Shaping a nanobody against a bacterial response regulator domain

A methionine sits on one helix of the target, a bacterial response regulatory domain-containing protein, with a glutamate beside it and an aspartate one turn away. The binder is a 122-residue nanobody. All structures and outcomes here are computed, with effects on binding judged from predicted complexes rather than measured.

The target sequence is: MAAILVVDDEPEIVTLLRFVLEQDGHAVASAVHGMDALEKLGIEPPDPARALPNLIVLDIMMPVMDGYQLNMRLQSHPRTKEIPILVLTAKGQKMRDLFEMAPNVAAYVQKPFDPKMLRELISGILTSRKDKNG

The starting nanobody is: QVQLQESGGGLVQAGGSLRLSCAASGNTDNIASMGWYRQAPGKEREFVAGINTRGITEYADSVKGRFTISRDNAKNTVYLQMNSLKPEDTAVYYCAVRRRLGGGSTLGLEYWGQGTQVTVSS

Structure prediction before any mutation:
Amino acid sequence: MAAILVVDDEPEIVTLLRFVLEQDGHAVASAVHGMDALEKLGIEPPDPARALPNLIVLDIMMPVMDGYQLNMRLQSHPRTKEIPILVLTAKGQKMRDLFEMAPNVAAYVQKPFDPKMLRELISGILTSRKDKNG
Amino acid sequence: QVQLQESGGGLVQAGGSLRLSCAASGNTDNIASMGWYRQAPGKEREFVAGINTRGITEYADSVKGRFTISRDNAKNTVYLQMNSLKPEDTAVYYCAVRRRLGGGSTLGLEYWGQGTQVTVSS
């Protein structure tokens, strides 16, 4: 069981992900764009007592603050830099290349996606977290 | 699983150059990217440069134009050419490798070298 933040401006995607991930016993919160996510993480405004998720599922193409800008903020902040990111987006190989070198990105998944495959991928990321620093 | 051997560090005058090497051995079949990080005394480890298997490179802003990352695919070795060195480049430089897991959608554990000291005197 893990706390998961889903950052995606498409309500049908959020609804699907919540349904699927709650079936596995995860607690799911959501944010509709990058600034909303920063507030929920207690980064802007600062709230160091705010509980953090074990994984962030992140869409790239969002209004206000896109997922690339958000991920740059997460990488640089001491409270969030160790949280694994699963990128879920319609963007293709060029964006994949860009995120392969981001140390907090644990996986890159292209939309449309198989929900069963996504559940297995998330389970794998969560079980391998302690070995990330080894 | 993956073992990393760094070399090429040392003492150099400001404005000088060094070339770091990192050879990967062991289970190297699914390497997604290789790169360099550095840690100065009292500071957090920071990203310096990375390169993926298709040759796409990324650099920290502080080193752009001065440092060049490259790789030799046949030897699973990454290089960092460091030119126009400054005293603020003084740090332990760590090689890191990231592997893909499963069908290639998951980026796995980062493996780290022991580090090599770079000291730039004024």

Numbering runs sequentially along each chain and follows no antibody scheme. Each trial modifies the template, meaning the best design so far, and is compared with it.

Trial 1 changes serine 33 to valine in CDR1 and threonine 106 to isoleucine in CDR3. The starting nanobody has no reliable placement on the target, so neither old residue has contacts to describe. The pair is predicted to stabilize binding and becomes the template. Val33 now rests against target Glu100 and Met101, and Ile106 against target Leu121. Trading hydroxyl groups for hydrocarbon plausibly gives both loops something to bury, though their contributions cannot be separated.

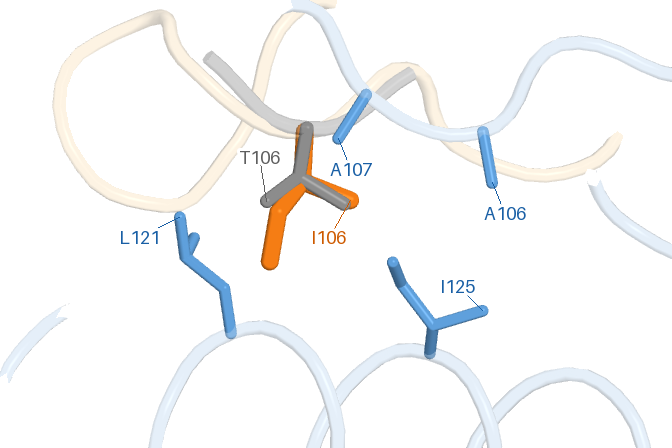
Threonine 106 to isoleucine near target Ala106, Ala107, Leu121 and Ile125, with the old side chain gray, the new one orange and target residues blue. These views use one predicted model apiece and draw its polar contacts as dashes; only those that persist from model to model count as bonds in the text.

Trial 2 changes threonine 57 to leucine in CDR2 and arginine 100 to asparagine in CDR3. Thr57 grazes target Met101, while the arginine forms a salt bridge with target Glu100 and lies near the like charge of Arg96. Against the template, the variant loses on predicted affinity and is dropped. It no longer docks convincingly. Losing the salt bridge may be responsible, but so may the larger side chain at 57.

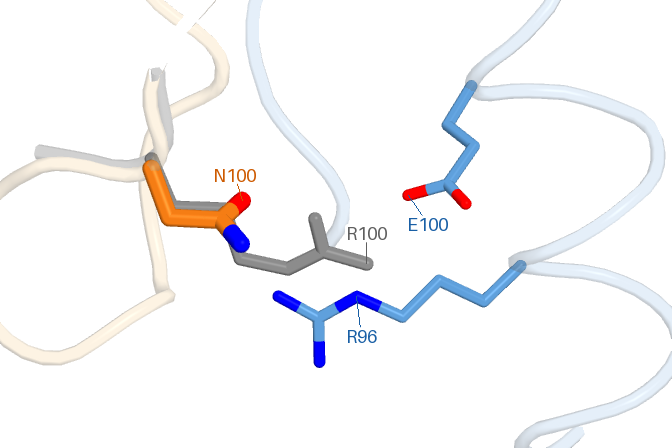
Arginine 100 to asparagine, laid onto the earlier pose beside target Arg96 and Glu100.

Trial 3 changes isoleucine 56 to serine and glutamate 58 to leucine, both in CDR2. The old residues lie against target Asp97 and Met101, respectively. This set is predicted to outperform the template and is carried forward. Ser56 keeps the contact with Asp97 and adds a hydrogen bond, while Leu58 meets Met101. The chemistry looks better matched, with a hydroxyl for the carboxylate and hydrocarbon for the methionine. Elsewhere, binder Val33 and Asn52 let go of target Glu100, and binder Arg100 moves clear of target Arg96.

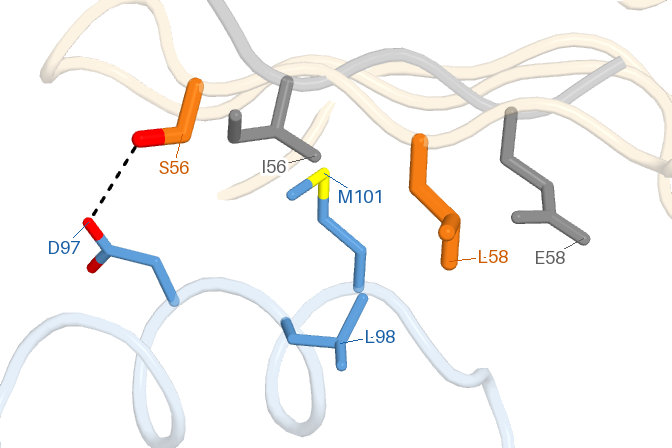
Isoleucine 56 to serine and glutamate 58 to leucine, with target Asp97, Leu98 and Met101.

Trial 4 changes serine 105 to threonine and leucine 109 to tyrosine in CDR3. Ser105 brushes target Ala106, Ala107 and Leu121, and Leu109 leans on target Arg129 and Lys132. The modelled interface binds better, and both substitutions stay. The nanobody shifts, and its Tyr109 hydrogen-bonds to the backbone of target Met101, while Thr105 makes only light contact. Binder Phe47 gains target Pro103 and Val33 regains target Glu100, although binder Glu44 approaches target Glu82 and binder Arg100 loses its salt bridge. The tyrosine's bond is an attractive explanation, but much of the interface has moved with it.

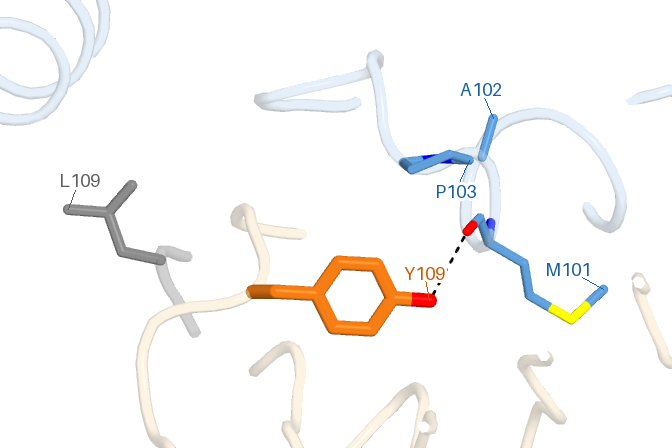
Leucine 109 to tyrosine, with the old binder laid onto the new pose near target Met101, Ala102 and Pro103.

Trial 5 changes valine 33 to alanine, serine 56 to isoleucine and threonine 105 to glycine. Val33 contacts target Glu100 and Met101, Ser56 bonds to target Asp97, and Thr105 skims target Tyr108, Val109, Met117 and Leu121. The combination is predicted to be strongly destabilizing for binding, so the template stands. No dependable pose remains. Reduced packing, a missing hydroxyl and a more flexible CDR3 could all contribute.

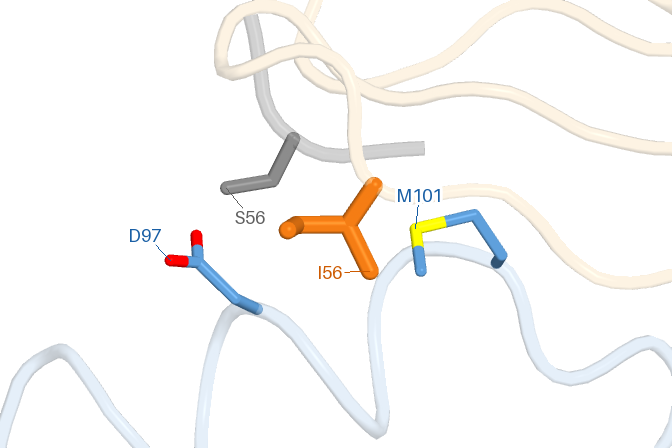
Serine 56 to isoleucine, with target Asp97 and Met101.

Trial 6 changes aspartate 29 to serine in CDR1 and glycine 50 to alanine in CDR2. Asp29 has no consistent partner, and Gly50 just reaches target Met101. The variant roughly ties on predicted affinity and is not adopted. The new methyl group presses on Met101, but binder Leu58 loses target Ala102, so one small contact may simply replace another. Ser29 stays out of the interface.

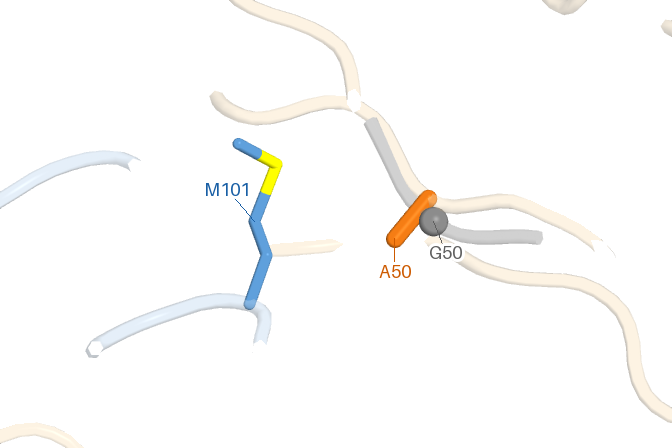
Glycine 50 to alanine beside target Met101.

Trial 7 changes isoleucine 51 to valine in CDR2, with threonine 105 to isoleucine and leucine 107 to phenylalanine in CDR3. All touch the target lightly: Ile51 at Met101, Thr105 around Met117 and Leu121, and Leu107 at Ala106 and Leu121. The set is predicted to underperform the template by a wide margin and is discarded. Ile105 and Phe107 both settle on target Leu121, and Val51 changes little. However, binder Ser56 leaves target Asp97, and binder Arg54 loses its salt bridge to target Glu100. Extra bulk in CDR3 may pry CDR2 away from the acids.

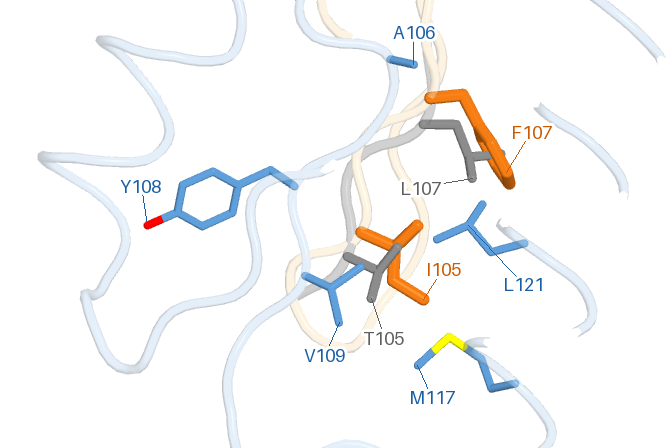
Threonine 105 to isoleucine and leucine 107 to phenylalanine, with target Ala106, Tyr108, Val109, Met117 and Leu121.

Trial 8 changes glycine 104 to leucine and leucine 107 to methionine in CDR3. The glycine grazes target Tyr108 and Gln110, and Leu107 grazes target Ala106 and Leu121. The modelled interface binds far worse, leaving the template unchanged. Leu104 reaches target Arg96 and Gln110, and Met107 lies on target Leu121. Meanwhile binder Asn52 and Ser56 lose their hydrogen bonds to target Asp97, and Arg54 loses its bridge to target Glu100. Again, new CDR3 packing seems to come at the expense of polar contacts in CDR2.

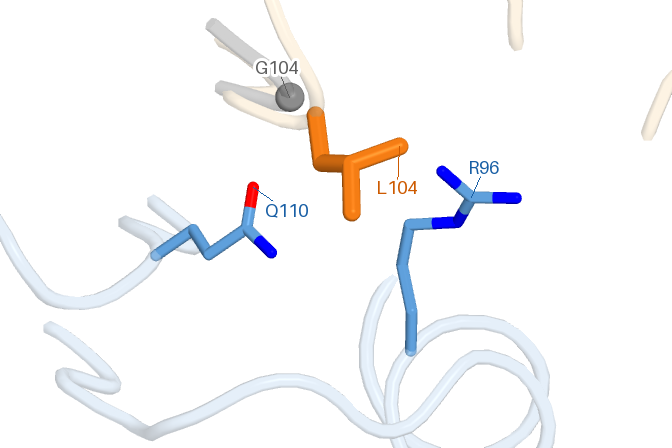
Glycine 104 to leucine, with target Arg96 and Gln110.

Trial 9 changes glycine 50 to proline and asparagine 52 to phenylalanine in CDR2. Gly50 sits at the edge of target Met101, and Asn52 hydrogen-bonds to target Asp97. The pair is predicted to destabilize binding severely and is not kept. The nanobody cannot be placed with confidence. Proline may distort the strand, and phenylalanine cannot supply the amide's hydrogen bond; either could be enough.

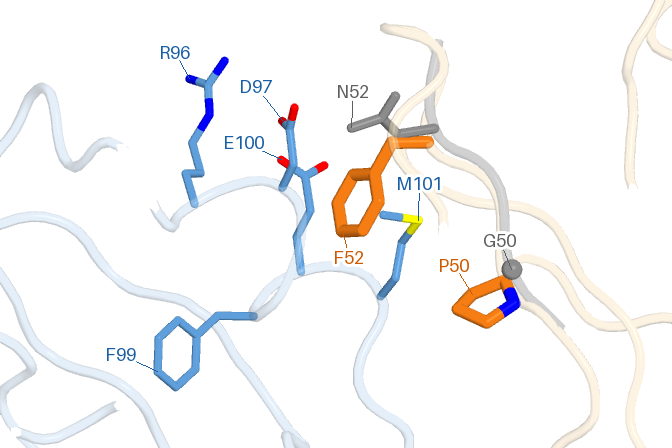
Glycine 50 to proline and asparagine 52 to phenylalanine, laid onto the earlier pose near target Arg96, Asp97, Phe99, Glu100 and Met101.

Trial 10 changes asparagine 52 to threonine and leucine 58 to valine. Asn52 bonds to target Asp97, and Leu58 spans target Met101 and Ala102. The variant loses heavily on predicted affinity, and the template holds. Both new residues contact Met101, but the hydrogen bond and the reach to Ala102 are gone. The pose shifts, restoring the salt bridge from binder Arg100 to target Glu100 while pulling binder Phe47 off target Pro103. These beta-branched side chains may be too short to maintain the earlier arrangement.

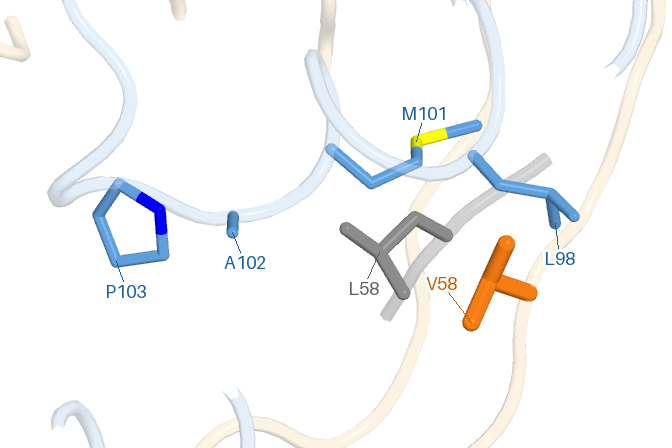
Leucine 58 to valine, with target Leu98, Met101, Ala102 and Pro103.

Trial 11 changes asparagine 52 to histidine and tyrosine 109 to phenylalanine. The old residues hydrogen-bond to target Asp97 and the Met101 backbone, respectively. The set underperforms the template in the prediction and is set aside. His52 bonds to target Asp97 and Glu100 and also contacts Met101, whereas Phe109 finds no lasting partner. That points to the missing tyrosine hydroxyl as the likelier cause, although it is not tested alone.

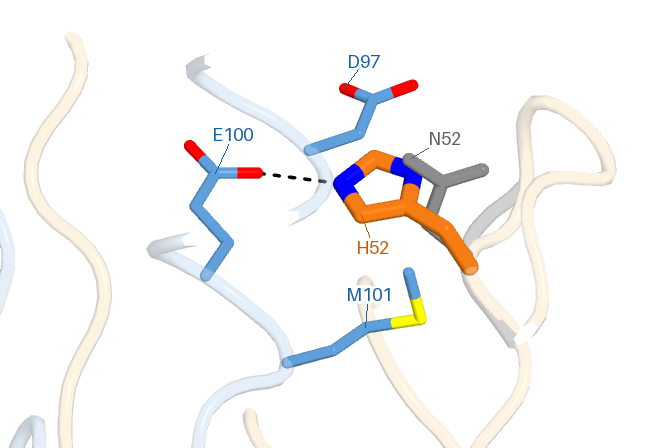
Asparagine 52 to histidine, with target Asp97, Glu100 and Met101.

Trial 12 changes glycine 50 to alanine, together with arginine 99 to isoleucine and glycine 103 to aspartate in CDR3. Gly50 brushes target Met101, Arg99 has no regular contact, and the Gly103 backbone bonds to target Gln110. The modelled interface binds better, and all three enter the template. Binder Ala50 and Tyr109 now press against Met101, Asp103 only grazes target Met117, and Ile99 stays clear. Since Ala50 brings no evident gain in trial 6, the CDR3 substitutions may matter, but their contacts do not explain how.

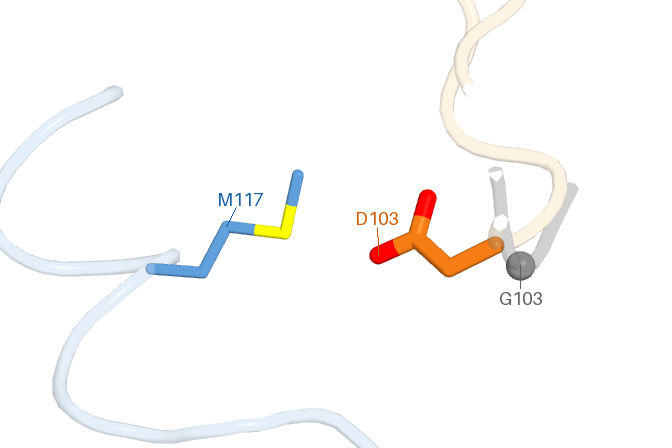
Glycine 103 to aspartate near target Met117.

Trial 13 changes asparagine 52 to aspartate and arginine 100 to glutamine. In this template Asn52 bonds to target Asp97 and Glu100 and touches Met101, while the arginine lies near target Arg96. The pair is predicted to be highly destabilizing for binding and is rejected. Asp52 puts a negative charge beside both target acids, and Gln100 scarcely reaches Arg96. Replacing a hydrogen-bond donor with a repelling carboxylate probably outweighs any relief from removing the arginine.

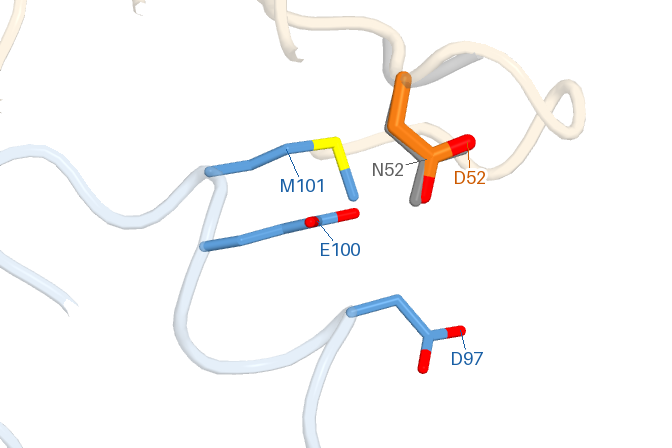
Asparagine 52 to aspartate, with target Asp97, Glu100 and Met101.

Trial 14 changes leucine 101 to valine and glycine 108 to leucine in CDR3. Leu101 has no steady partner, while Gly108 makes a main-chain hydrogen bond with target Ala106. The variant loses badly on predicted affinity, so neither substitution stays. Val101 remains uninvolved, and Leu108 trades the main-chain bond for contact with target Leu121. Its neighbour Tyr109 loses its hold on target Met101. Glycine probably allows a close approach or backbone shape that leucine disrupts.

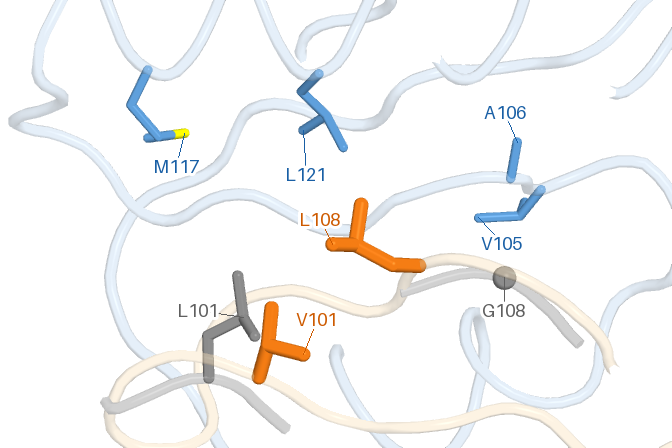
Glycine 108 to leucine and leucine 101 to valine, with target Val105, Ala106, Met117 and Leu121.

Trial 15 changes serine 56 to glycine and leucine 58 to valine. Ser56 bonds to target Asp97, and Leu58 rests on target Met101. The set is predicted to underperform the template, which is retained. Val58 still meets Met101, but Gly56 merely skims it and no longer engages Asp97. Binder Arg98 also loses its contacts with target Glu100 and Ala102. The absent hydroxyl is a plausible cause, with the shorter valine possibly adding to it.

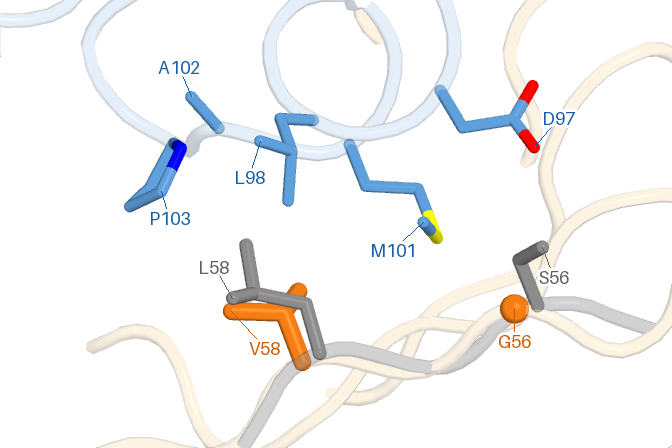
Serine 56 to glycine and leucine 58 to valine, with target Asp97, Leu98, Met101, Ala102 and Pro103.

Trial 16 changes asparagine 30 to serine in CDR1 and glutamate 110 to glycine in CDR3. Neither old residue contacts the target consistently. The modelled interface binds better, and the variant becomes the template. The new residues have no steady partners either, and binder Tyr109 gives up its packing against target Met101 while keeping the hydrogen bond. The contacts leave this gain unexplained.

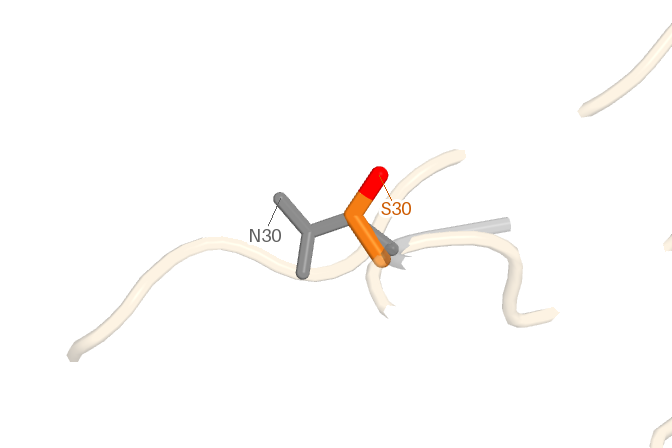
Asparagine 30 to serine, with no target residue close enough to draw.

The trial 16 design is the best overall, with a confidently modelled interface and far better predicted binding than the start. It carries Ser30, Val33, Ala50, Ser56, Leu58, Ile99, Asp103, Thr105, Ile106, Tyr109 and Gly110.

Its sequence is: QVQLQESGGGLVQAGGSLRLSCAASGNTDSIAVMGWYRQAPGKEREFVAAINTRGSTLYADSVKGRFTISRDNAKNTVYLQMNSLKPEDTAVYYCAVRIRLGDGTILGYGYWGQGTQVTVSS

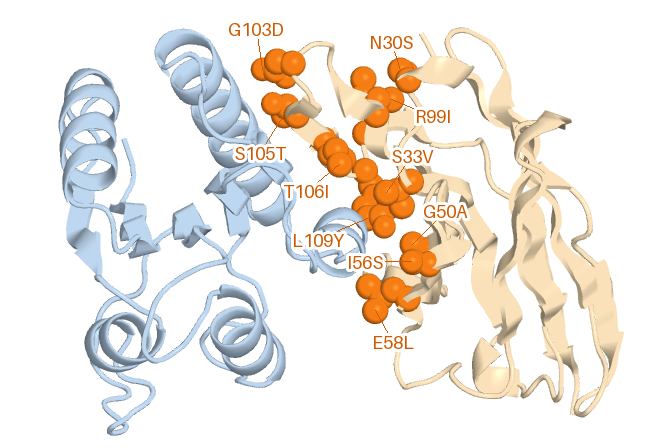
The whole final complex, with the target pale blue, the binder pale orange and side chains that differ from the start as orange spheres.

The predictions favor a binder that surrounds target Met101 with modest hydrophobic side chains, here Val33, Ala50 and Leu58, with framework Phe47 against target Pro103. For target Asp97 and Glu100, they favor hydrogen-bond donors and positive charge in CDR2, supplied by Asn52, Ser56 and Arg54. CDR3 mainly engages the target's backbone: Arg98 bonds to it at Glu100, Ala102 and Val105, a tyrosine at 109 bonds to it at Met101, and the main chain of binder Ile106 and Gly108 pairs with target Tyr108 and Ala106.

Because the substitutions come in groups, the cautions about single positions are inferences. The predictions disfavor an acid or a large nonpolar ring at binder position 52, a shorter side chain at 58, and loss of the hydroxyl at 56 or 109. They also disfavor added hydrophobic bulk at 104, 105, 107 and 108, where extra packing repeatedly comes with lost hydrogen bonds to the target's methionine-bearing helix.